Biochemist: The target is an Rrf2 family transcriptional regulator from Geothrix.

Target sequence: MQHSELGIAPSRSIFHTPTRYALQVLVRLPSDGTYRLARCLAADLELPGPYLAKILQILSQCGILESHRGPAGGFRLNRAPEEITLKEVVVAMEGPEPFGDCLLGHHGGKDGCHCPIRPAWDVLQNQLTAFMAETTLQDLKVSHDLSSISDEPDRPDAVPV

Starting minibinder: DEEEEFEAFFFGKNLDDIIFAMLFRRFIKNGQEDIILYLAEEFDEEDSNFANFFRRMAEYLKAKKQ

Predicted starting complex, target first:
Amino acid sequence: MQHSELGIAPSRSIFHTPTRYALQVLVRLPSDGTYRLARCLAADLELPGPYLAKILQILSQCGILESHRGPAGGFRLNRAPEEITLKEVVVAMEGPEPFGDCLLGHHGGKDGCHCPIRPAWDVLQNQLTAFMAETTLQDLKVSHDLSSISDEPDRPDAVPV
Amino acid sequence: DEEEEFEAFFFGKNLDDIIFAMLFRRFIKNGQEDIILYLAEEFDEEDSNFANFFRRMAEYLKAKKQ
Repeated sequence: MQHSELGIAPSRSIFHTPTRYALQVLVRLPSDGTYRLARCLAADLELPGPYLAKILQILSQCGILESHRGPAGGFRLNRAPEEITLKEVVVAMEGPEPFGDCLLGHHGGKDGCHCPIRPAWDVLQNQLTAFMAETTLQDLKVSHDLSSISDEPDRPDAVPV
Repeated sequence: DEEEEFEAFFFGKNLDDIIFAMLFRRFIKNGQEDIILYLAEEFDEEDSNFANFFRRMAEYLKAKKQ
């Protein structure tokens, strides 16, 4: 049986895999500034600890996360989730021009990609950039309807209704 | 109901689907349907995240609109 029986398949992110996991980590961090341990985050995401540690380090170096050592330590958001934009996270993980090169692998002349679809892509790329700049972690948390929050994911009343 | 329609479109509540829906809604609000359909045609033979992304948007537009 085909998975796409409706002709509409599940969406896939246009971001690279490390960026996808960075966003998943960030929406799971408590909004009240409570720290979470890296190993708990890795367990939640079912990721190898070293892989997640690399992501957490990048986010900390860019000022999105704050880390703390000690018995009550871990990682937390450095600002309220309303103050952290999707663009900020994508730039931290993918660099300042995440969609600047040709998306079809076409080499550019002097000014980058000159493939036939570039003018249409430029229009959508502008909207993508505006979307990223206007979308915050709080927006993602609300839309995600996660109860992944200040506590472990196995809380009994974490199920959304 | 538009919220229910978008949820059925997602199959779940993973973050990737949520971002897809938010961005797609933005494209529609800004009248980008023709550009989405054009790019989906150009990506028809491509098997990449971007091709799949726009192809899915185009399939939704064709099914919804008539």

Structural biologist: Every structure and every verdict here comes from computer modelling of the interface, with nothing measured in a lab.

Biochemist: The starting binder is our template, meaning the best design so far. Its L23 contacts target L128 and F131, and its F50 sits among target I14, F99, L103 and W121. Does L23→Y/F50→I make a stronger partner?

Structural biologist: No, a predicted equivalent, so the template stays. Both keep those neighbours, and Y23 adds a hydrogen bond to the target's L128 backbone. Isoleucine seems hydrophobic enough for position 50.

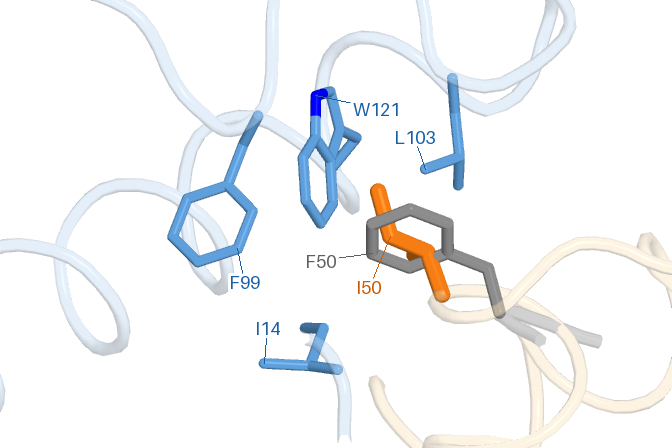
F50→I among target I14, F99, L103 and W121, with the old side chain gray, the new one orange and target residues blue. Throughout, dashed lines are the polar contacts of just the one model drawn; the description keeps to bonds found in a majority of the models.

Biochemist: Binder R26 hydrogen-bonds to target Q127, lies against A130 and F131, and forms a salt bridge with E134. Binder E46 touches target L104. Is R26→V/E46→L favourable?

Structural biologist: No, it is predicted to be very unfavourable, and no reliable bound arrangement emerges. Valine lacks arginine's reach and charge, a plausible cause, though L46 may contribute.

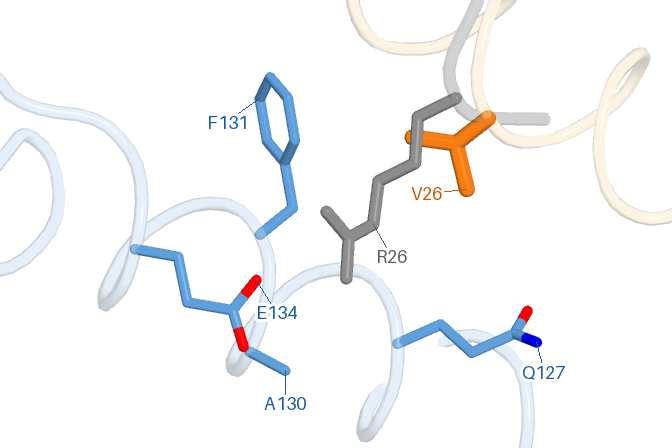
R26→V beside target Q127, A130, F131 and E134.

Biochemist: Binder I18 rests on target S143 and H144. Is I18→A/R26→P, which also replaces that arginine, stronger or weaker?

Structural biologist: Much weaker in the prediction, again with no trustworthy placement. Proline removes the charge and probably disrupts the binder's second helix, while alanine offers less surface for packing.

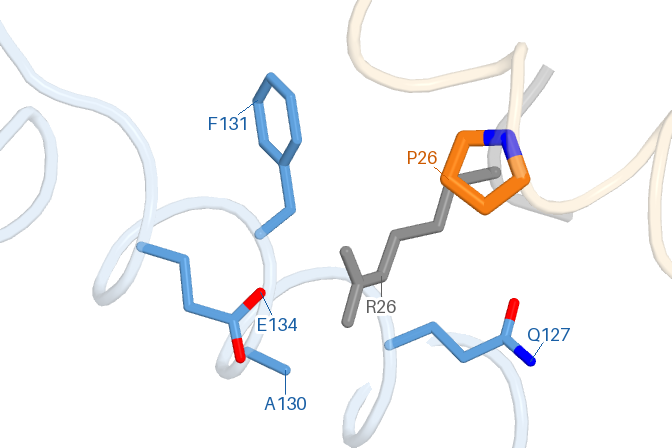
R26→P near target Q127, A130, F131 and E134.

Biochemist: Binder I35 meets target A120, V123 and L124, while E59 has no stable contact. True or false: I35→V/E59→Q binds less tightly.

Structural biologist: False; predicted binding is roughly equal. V35 loses target V123 but keeps the other two, and Q59 only grazes target I8. Position 35 appears to tolerate a slightly smaller hydrophobic group.

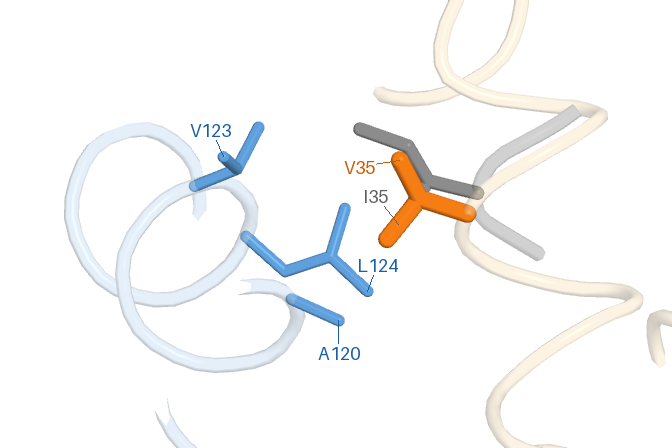
I35→V against target A120, V123 and L124.

Biochemist: Binder K13 brushes target H144, and binder L15 nestles against target L23, Q24, V27 and L140. How does K13→N/L15→W change binding?

Structural biologist: It erodes predicted binding. N13 has no lasting contact, W15 loses target L23, and the binder shifts, taking its I19 off target L140. Tryptophan may be too bulky for a site that accommodates leucine.

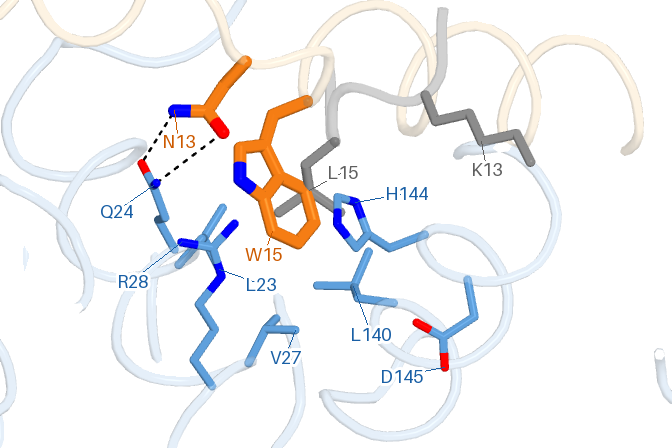
L15→W and K13→N, with target L23, Q24, V27, L140 and H144 among the residues drawn.

Biochemist: Near that leucine, binder I19 contacts target F15, F131 and L140. Does L15→E/I19→L give the target a stronger partner?

Structural biologist: No, a far weaker one is predicted. L19 keeps the same neighbours. E15 hydrogen-bonds to target H144 but abandons target L23, V27 and L140, so placing a charge at this hydrophobic patch is the likelier problem.

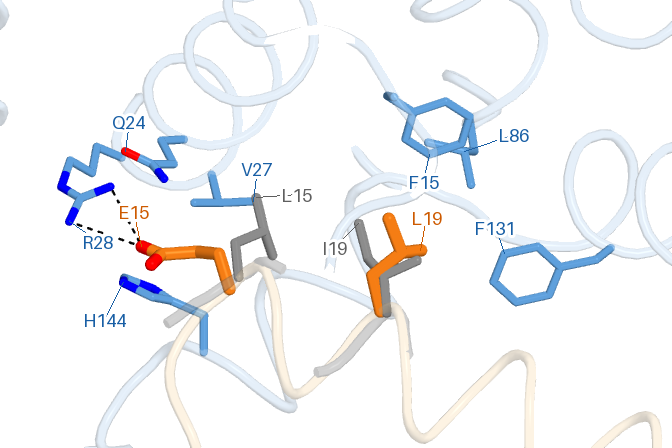
L15→E and I19→L, with target residues including F15, Q24, V27, F131 and H144.

Biochemist: Binder F50 occupies the pocket by target W121, and binder F53 leans on target I14. Is F50→Y/F53→Y a favourable change?

Structural biologist: No, it is modelled as unfavourable. The binder moves, Y50 leaves the pocket for target S13, and Y53 has no consistent partner. Burying a hydroxyl among hydrophobic groups may be costly, though either tyrosine could be responsible.

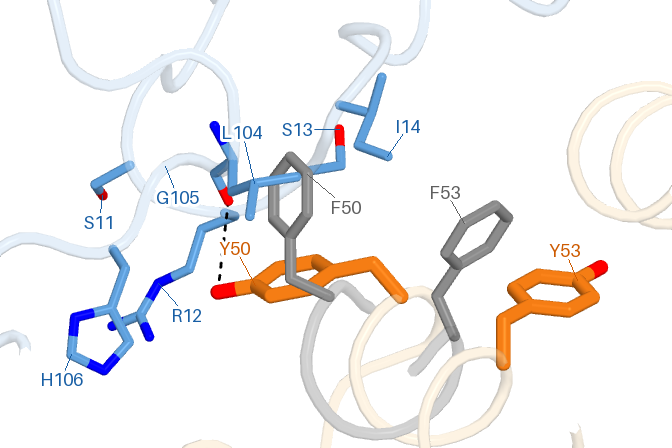
F50→Y and F53→Y, with target residues including R12, S13, I14 and L104.

Biochemist: Take K13→G/R26→K, replacing the binder's lysine at the edge of target H144 and its arginine between target Q127 and E134. Stronger or weaker?

Structural biologist: Neither; it is expected to bind equivalently. K26 retains only the salt bridge to target E134, while the G13 backbone hydrogen-bonds to target S147. Positive charge may be what matters most at 26, although that new bond could mask a loss.

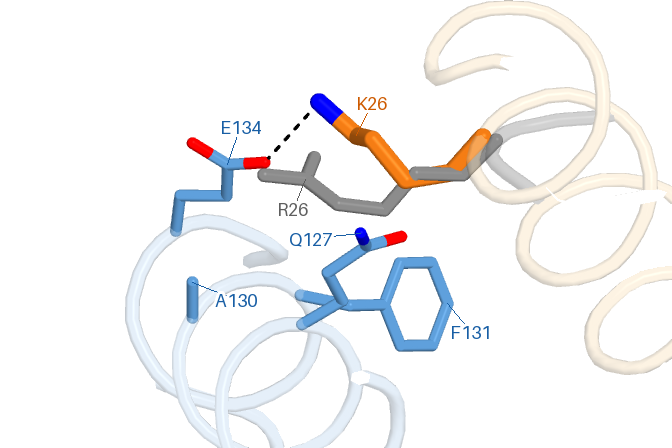
R26→K alongside target Q127, A130, F131 and E134.

Biochemist: Binder Y60, unlike the pocket-bound F50, makes no regular target contact. True or false: F50→W/Y60→H binds less tightly.

Structural biologist: False; the prediction is about level. The binder repositions, and W50 keeps the pocket contacts while also reaching target L124 and L128. H60 stays unengaged. The pocket apparently accepts a larger ring without rewarding it.

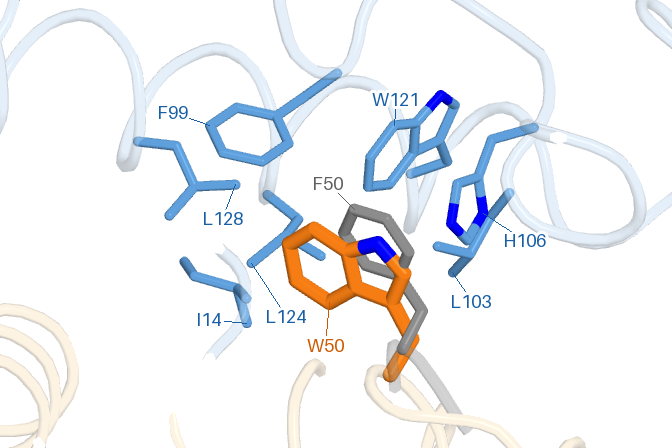
F50→W surrounded by target I14, F99, L103, H106, W121, L124 and L128.

Biochemist: Binder E7 has no steady partner, and binder F43 lies on target L104 and I117. What does E7→D/F43→L do to binding?

Structural biologist: It boosts predicted binding, and this design becomes the template. L43 keeps both contacts and adds target L103. Elsewhere, binder D17 gains a salt bridge with target R12, and binder F50 reaches target L128. Leucine may fit this surface better, but an indirect effect of D7, which stays unengaged, cannot be excluded.

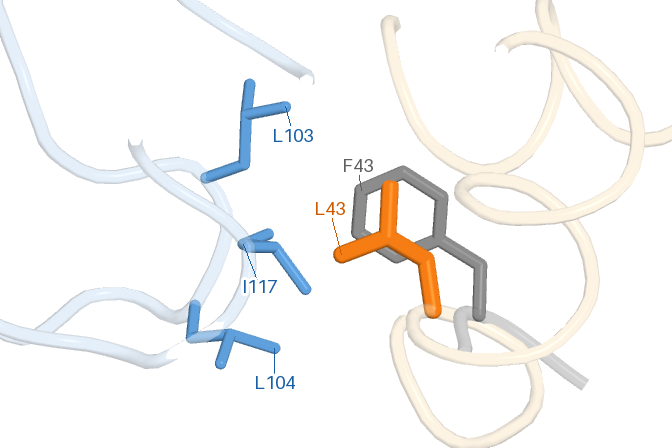
F43→L next to target L103, L104 and I117.

Biochemist: In this template, binder K13 skims target S147, and binder L39 contacts target I117, A120 and L124. Does K13→T/L39→W make a stronger partner?

Structural biologist: No, a weaker one by prediction. T13 has no stable contact, and W39 trades target I117 for W121. Binder R26 and N30 lose contacts with target Q127, and binder F27 leaves target L124, suggesting that the large ring disturbs neighbouring packing.

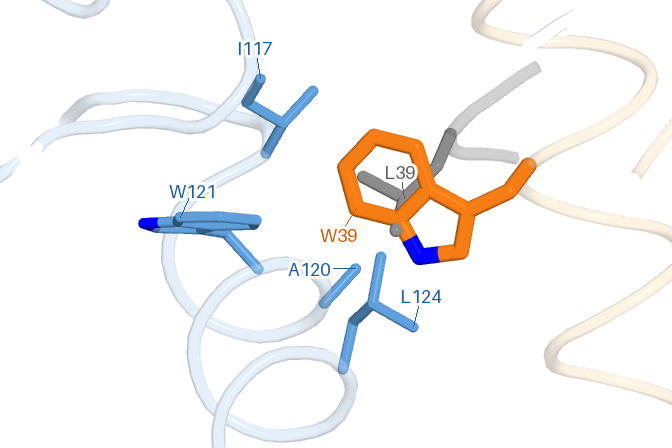
L39→W amid target I117, A120, W121 and L124.

Biochemist: In the binder's loops, N14 has no persistent contact and S48 just reaches target L103. Is N14→V/S48→R favourable?

Structural biologist: No, the computed effect is unfavourable. V14 remains unengaged and R48 hydrogen-bonds to target H16, but the binder shifts, its I19 losing target L140 and its F50 losing target L128. The new bond may not repay that lost packing.

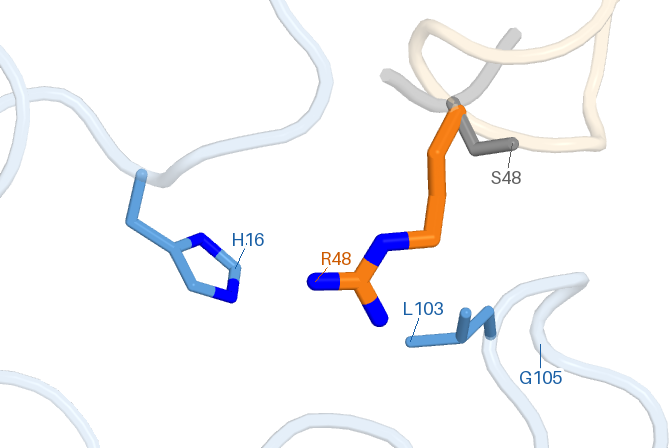
S48→R near target H16, L103 and G105.

Biochemist: Binder G12 grazes target S147, and binder F50 touches target I14, F99, L103, W121 and L128. Is G12→L/F50→I stronger or weaker?

Structural biologist: Stronger in the prediction, so it becomes the template. L12 settles on target L146, and I50 keeps all but L128. As the binder shifts, its F20 meets target R12, its L39 meets target W121, and its N49 hydrogen-bonds to the target's F15 backbone. Leucine adds hydrophobic surface and favours a helix more than glycine does, which may help, but neither replacement is isolated.

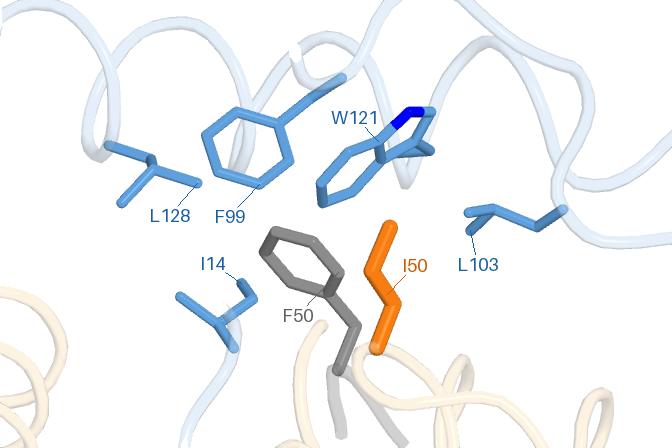
F50→I with target I14, F99, L103, W121 and L128.

Biochemist: Binder M22 now touches target F131, and binder L23 touches target L128 and F131. True or false: M22→L/L23→Y binds less tightly than this template.

Structural biologist: True, far less tightly by prediction, with no dependable complex. Y23 is tolerated in the first design, so either branched leucine substitutes poorly for flexible methionine, or this template has less room for tyrosine.

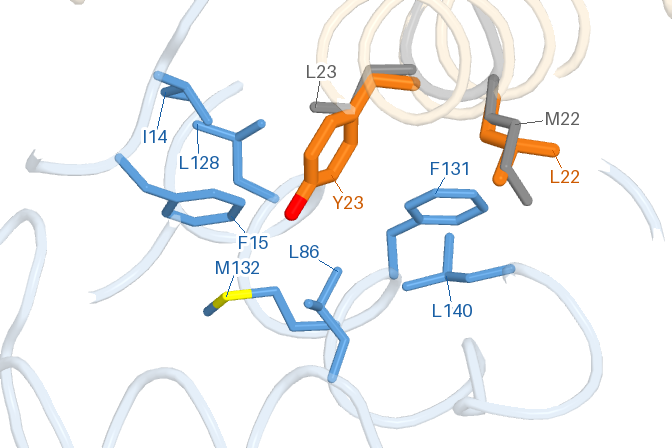
L23→Y and M22→L, with target residues including F15, L128, F131 and L140.

Biochemist: Binder R26 still links target Q127 and E134, and binder F54 rests on target W121 and L124. How does R26→W/F54→Y affect binding?

Structural biologist: It sharply erodes predicted binding. W26 lies against target A130, F131 and E134 without the salt bridge or hydrogen bond, and Y54 loses target W121. The binder moves, and its D17 separates from target R12. Losing the charge at 26 is again a suspect, as is the added hydroxyl at 54.

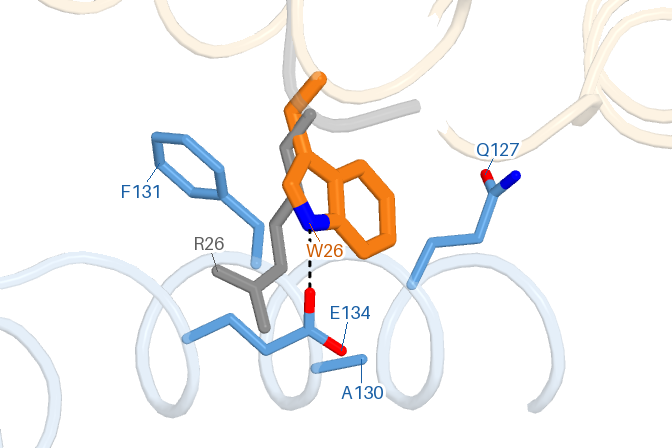
R26→W by target Q127, A130, F131 and E134, with the old binder laid onto the new pose.

Biochemist: Binder N49 touches target I14 and hydrogen-bonds to H16 and the F15 backbone. With binder L23 still on target L128 and F131, does L23→Y/N49→T give a stronger partner?

Structural biologist: No, a much weaker one is predicted, with no credible docking. Threonine may be unable to reproduce the amide's hydrogen bonds. However, both designs carrying Y23 on this template fare badly, so the tyrosine could be the cause.

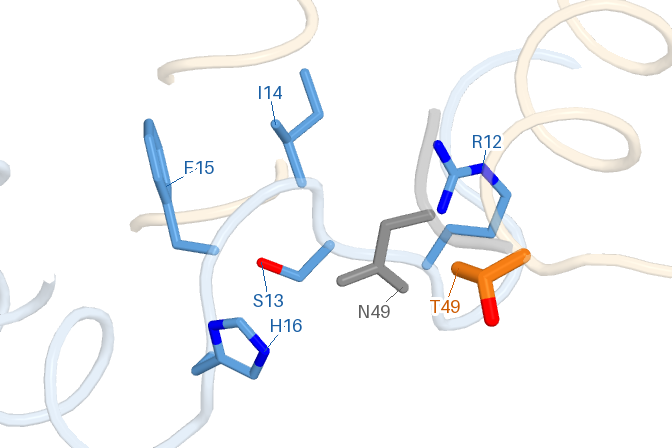
N49→T along target R12, S13, I14, F15 and H16.

Biochemist: Besides that asparagine on the target's I14–H16 loop, binder F53 covers target R12 and I14. Is N49→D/F53→Y favourable?

Structural biologist: No, strongly unfavourable in the model. D49 only brushes target R12 and S13, Y53 disengages, and the shifted binder loses its D17 and F20 contacts with target R12. Aspartate's side chain cannot donate hydrogen bonds as asparagine's does, which may matter, but Y53 also appears in an earlier weaker design.

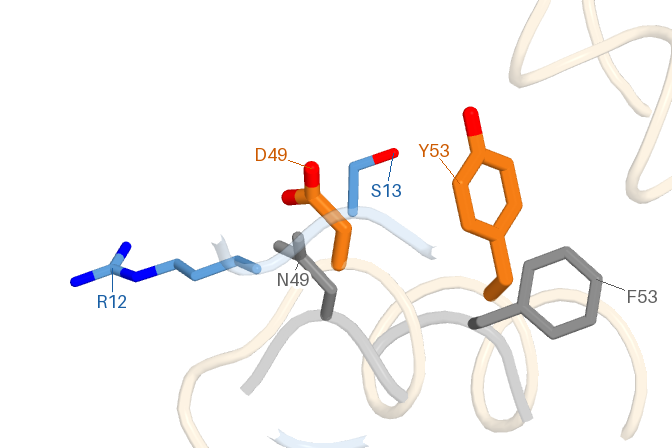
N49→D and F53→Y near target R12 and S13, with the old binder laid onto the new pose.

Biochemist: Binder F24 has no steady target contact, and binder I36 scarcely reaches target L124. Is F24→I/I36→V stronger or weaker?

Structural biologist: Neither; predicted binding is equivalent, and the template stays. The binder shifts and V36 settles against target L124, while I24 remains unengaged. These peripheral positions seem to accept smaller hydrophobic groups.

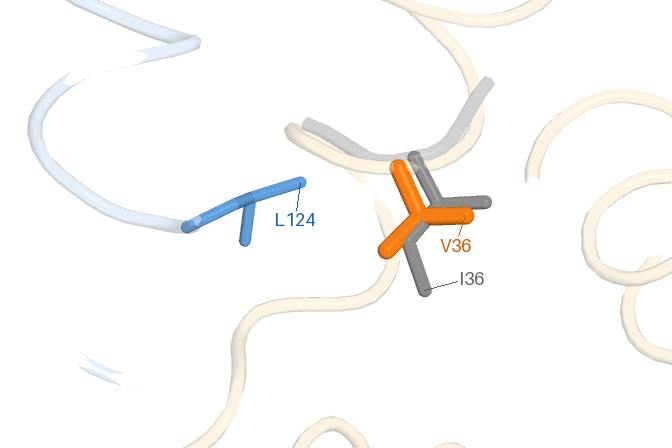
I36→V beside target L124.

Biochemist: Which design comes out best overall?

Structural biologist: The one carrying E7→D/G12→L/F43→L/F50→I. It has a confidently modelled interface and is predicted to bind better than the starting design.

Final sequence: DEEEEFDAFFFLKNLDDIIFAMLFRRFIKNGQEDIILYLAEELDEEDSNIANFFRRMAEYLKAKKQ

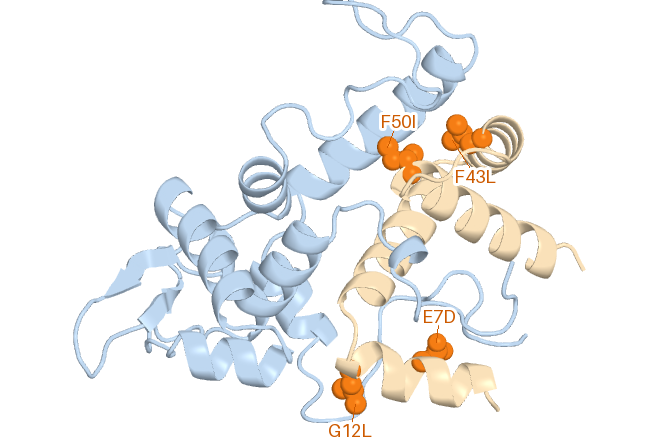
The whole final complex, with the target pale blue, the binder pale orange and side chains that differ from the start as orange spheres.

Biochemist: What does this target want from a binder?

Structural biologist: The predictions favour a broad hydrophobic face, though paired replacements make each position's preference an inference. Binder L15, I19, M22 and L23 cover the region of target V27, F15, F131 and L128, with L12 reaching target L146. Binder F27, I35, L39 and L43 follow the target helix around I117 and L124. Binder position 50 takes isoleucine, phenylalanine or tryptophan in the pocket by target W121, with phenylalanines at 53 and 54 nearby.

They also favour a few polar anchors: a long, positive side chain at binder 26 for target E134, acidic residues at 16 and 17 for target R20 and R12, and asparagine at 49 for the target's F15–H16 loop.

They argue against a negative charge at binder 15, tryptophan at 15 or 39, uncharged residues at 26, and tyrosine at 50, 53 or 54, or at 23 in the final design. An added hydrogen bond does not appear to make up for lost hydrophobic packing.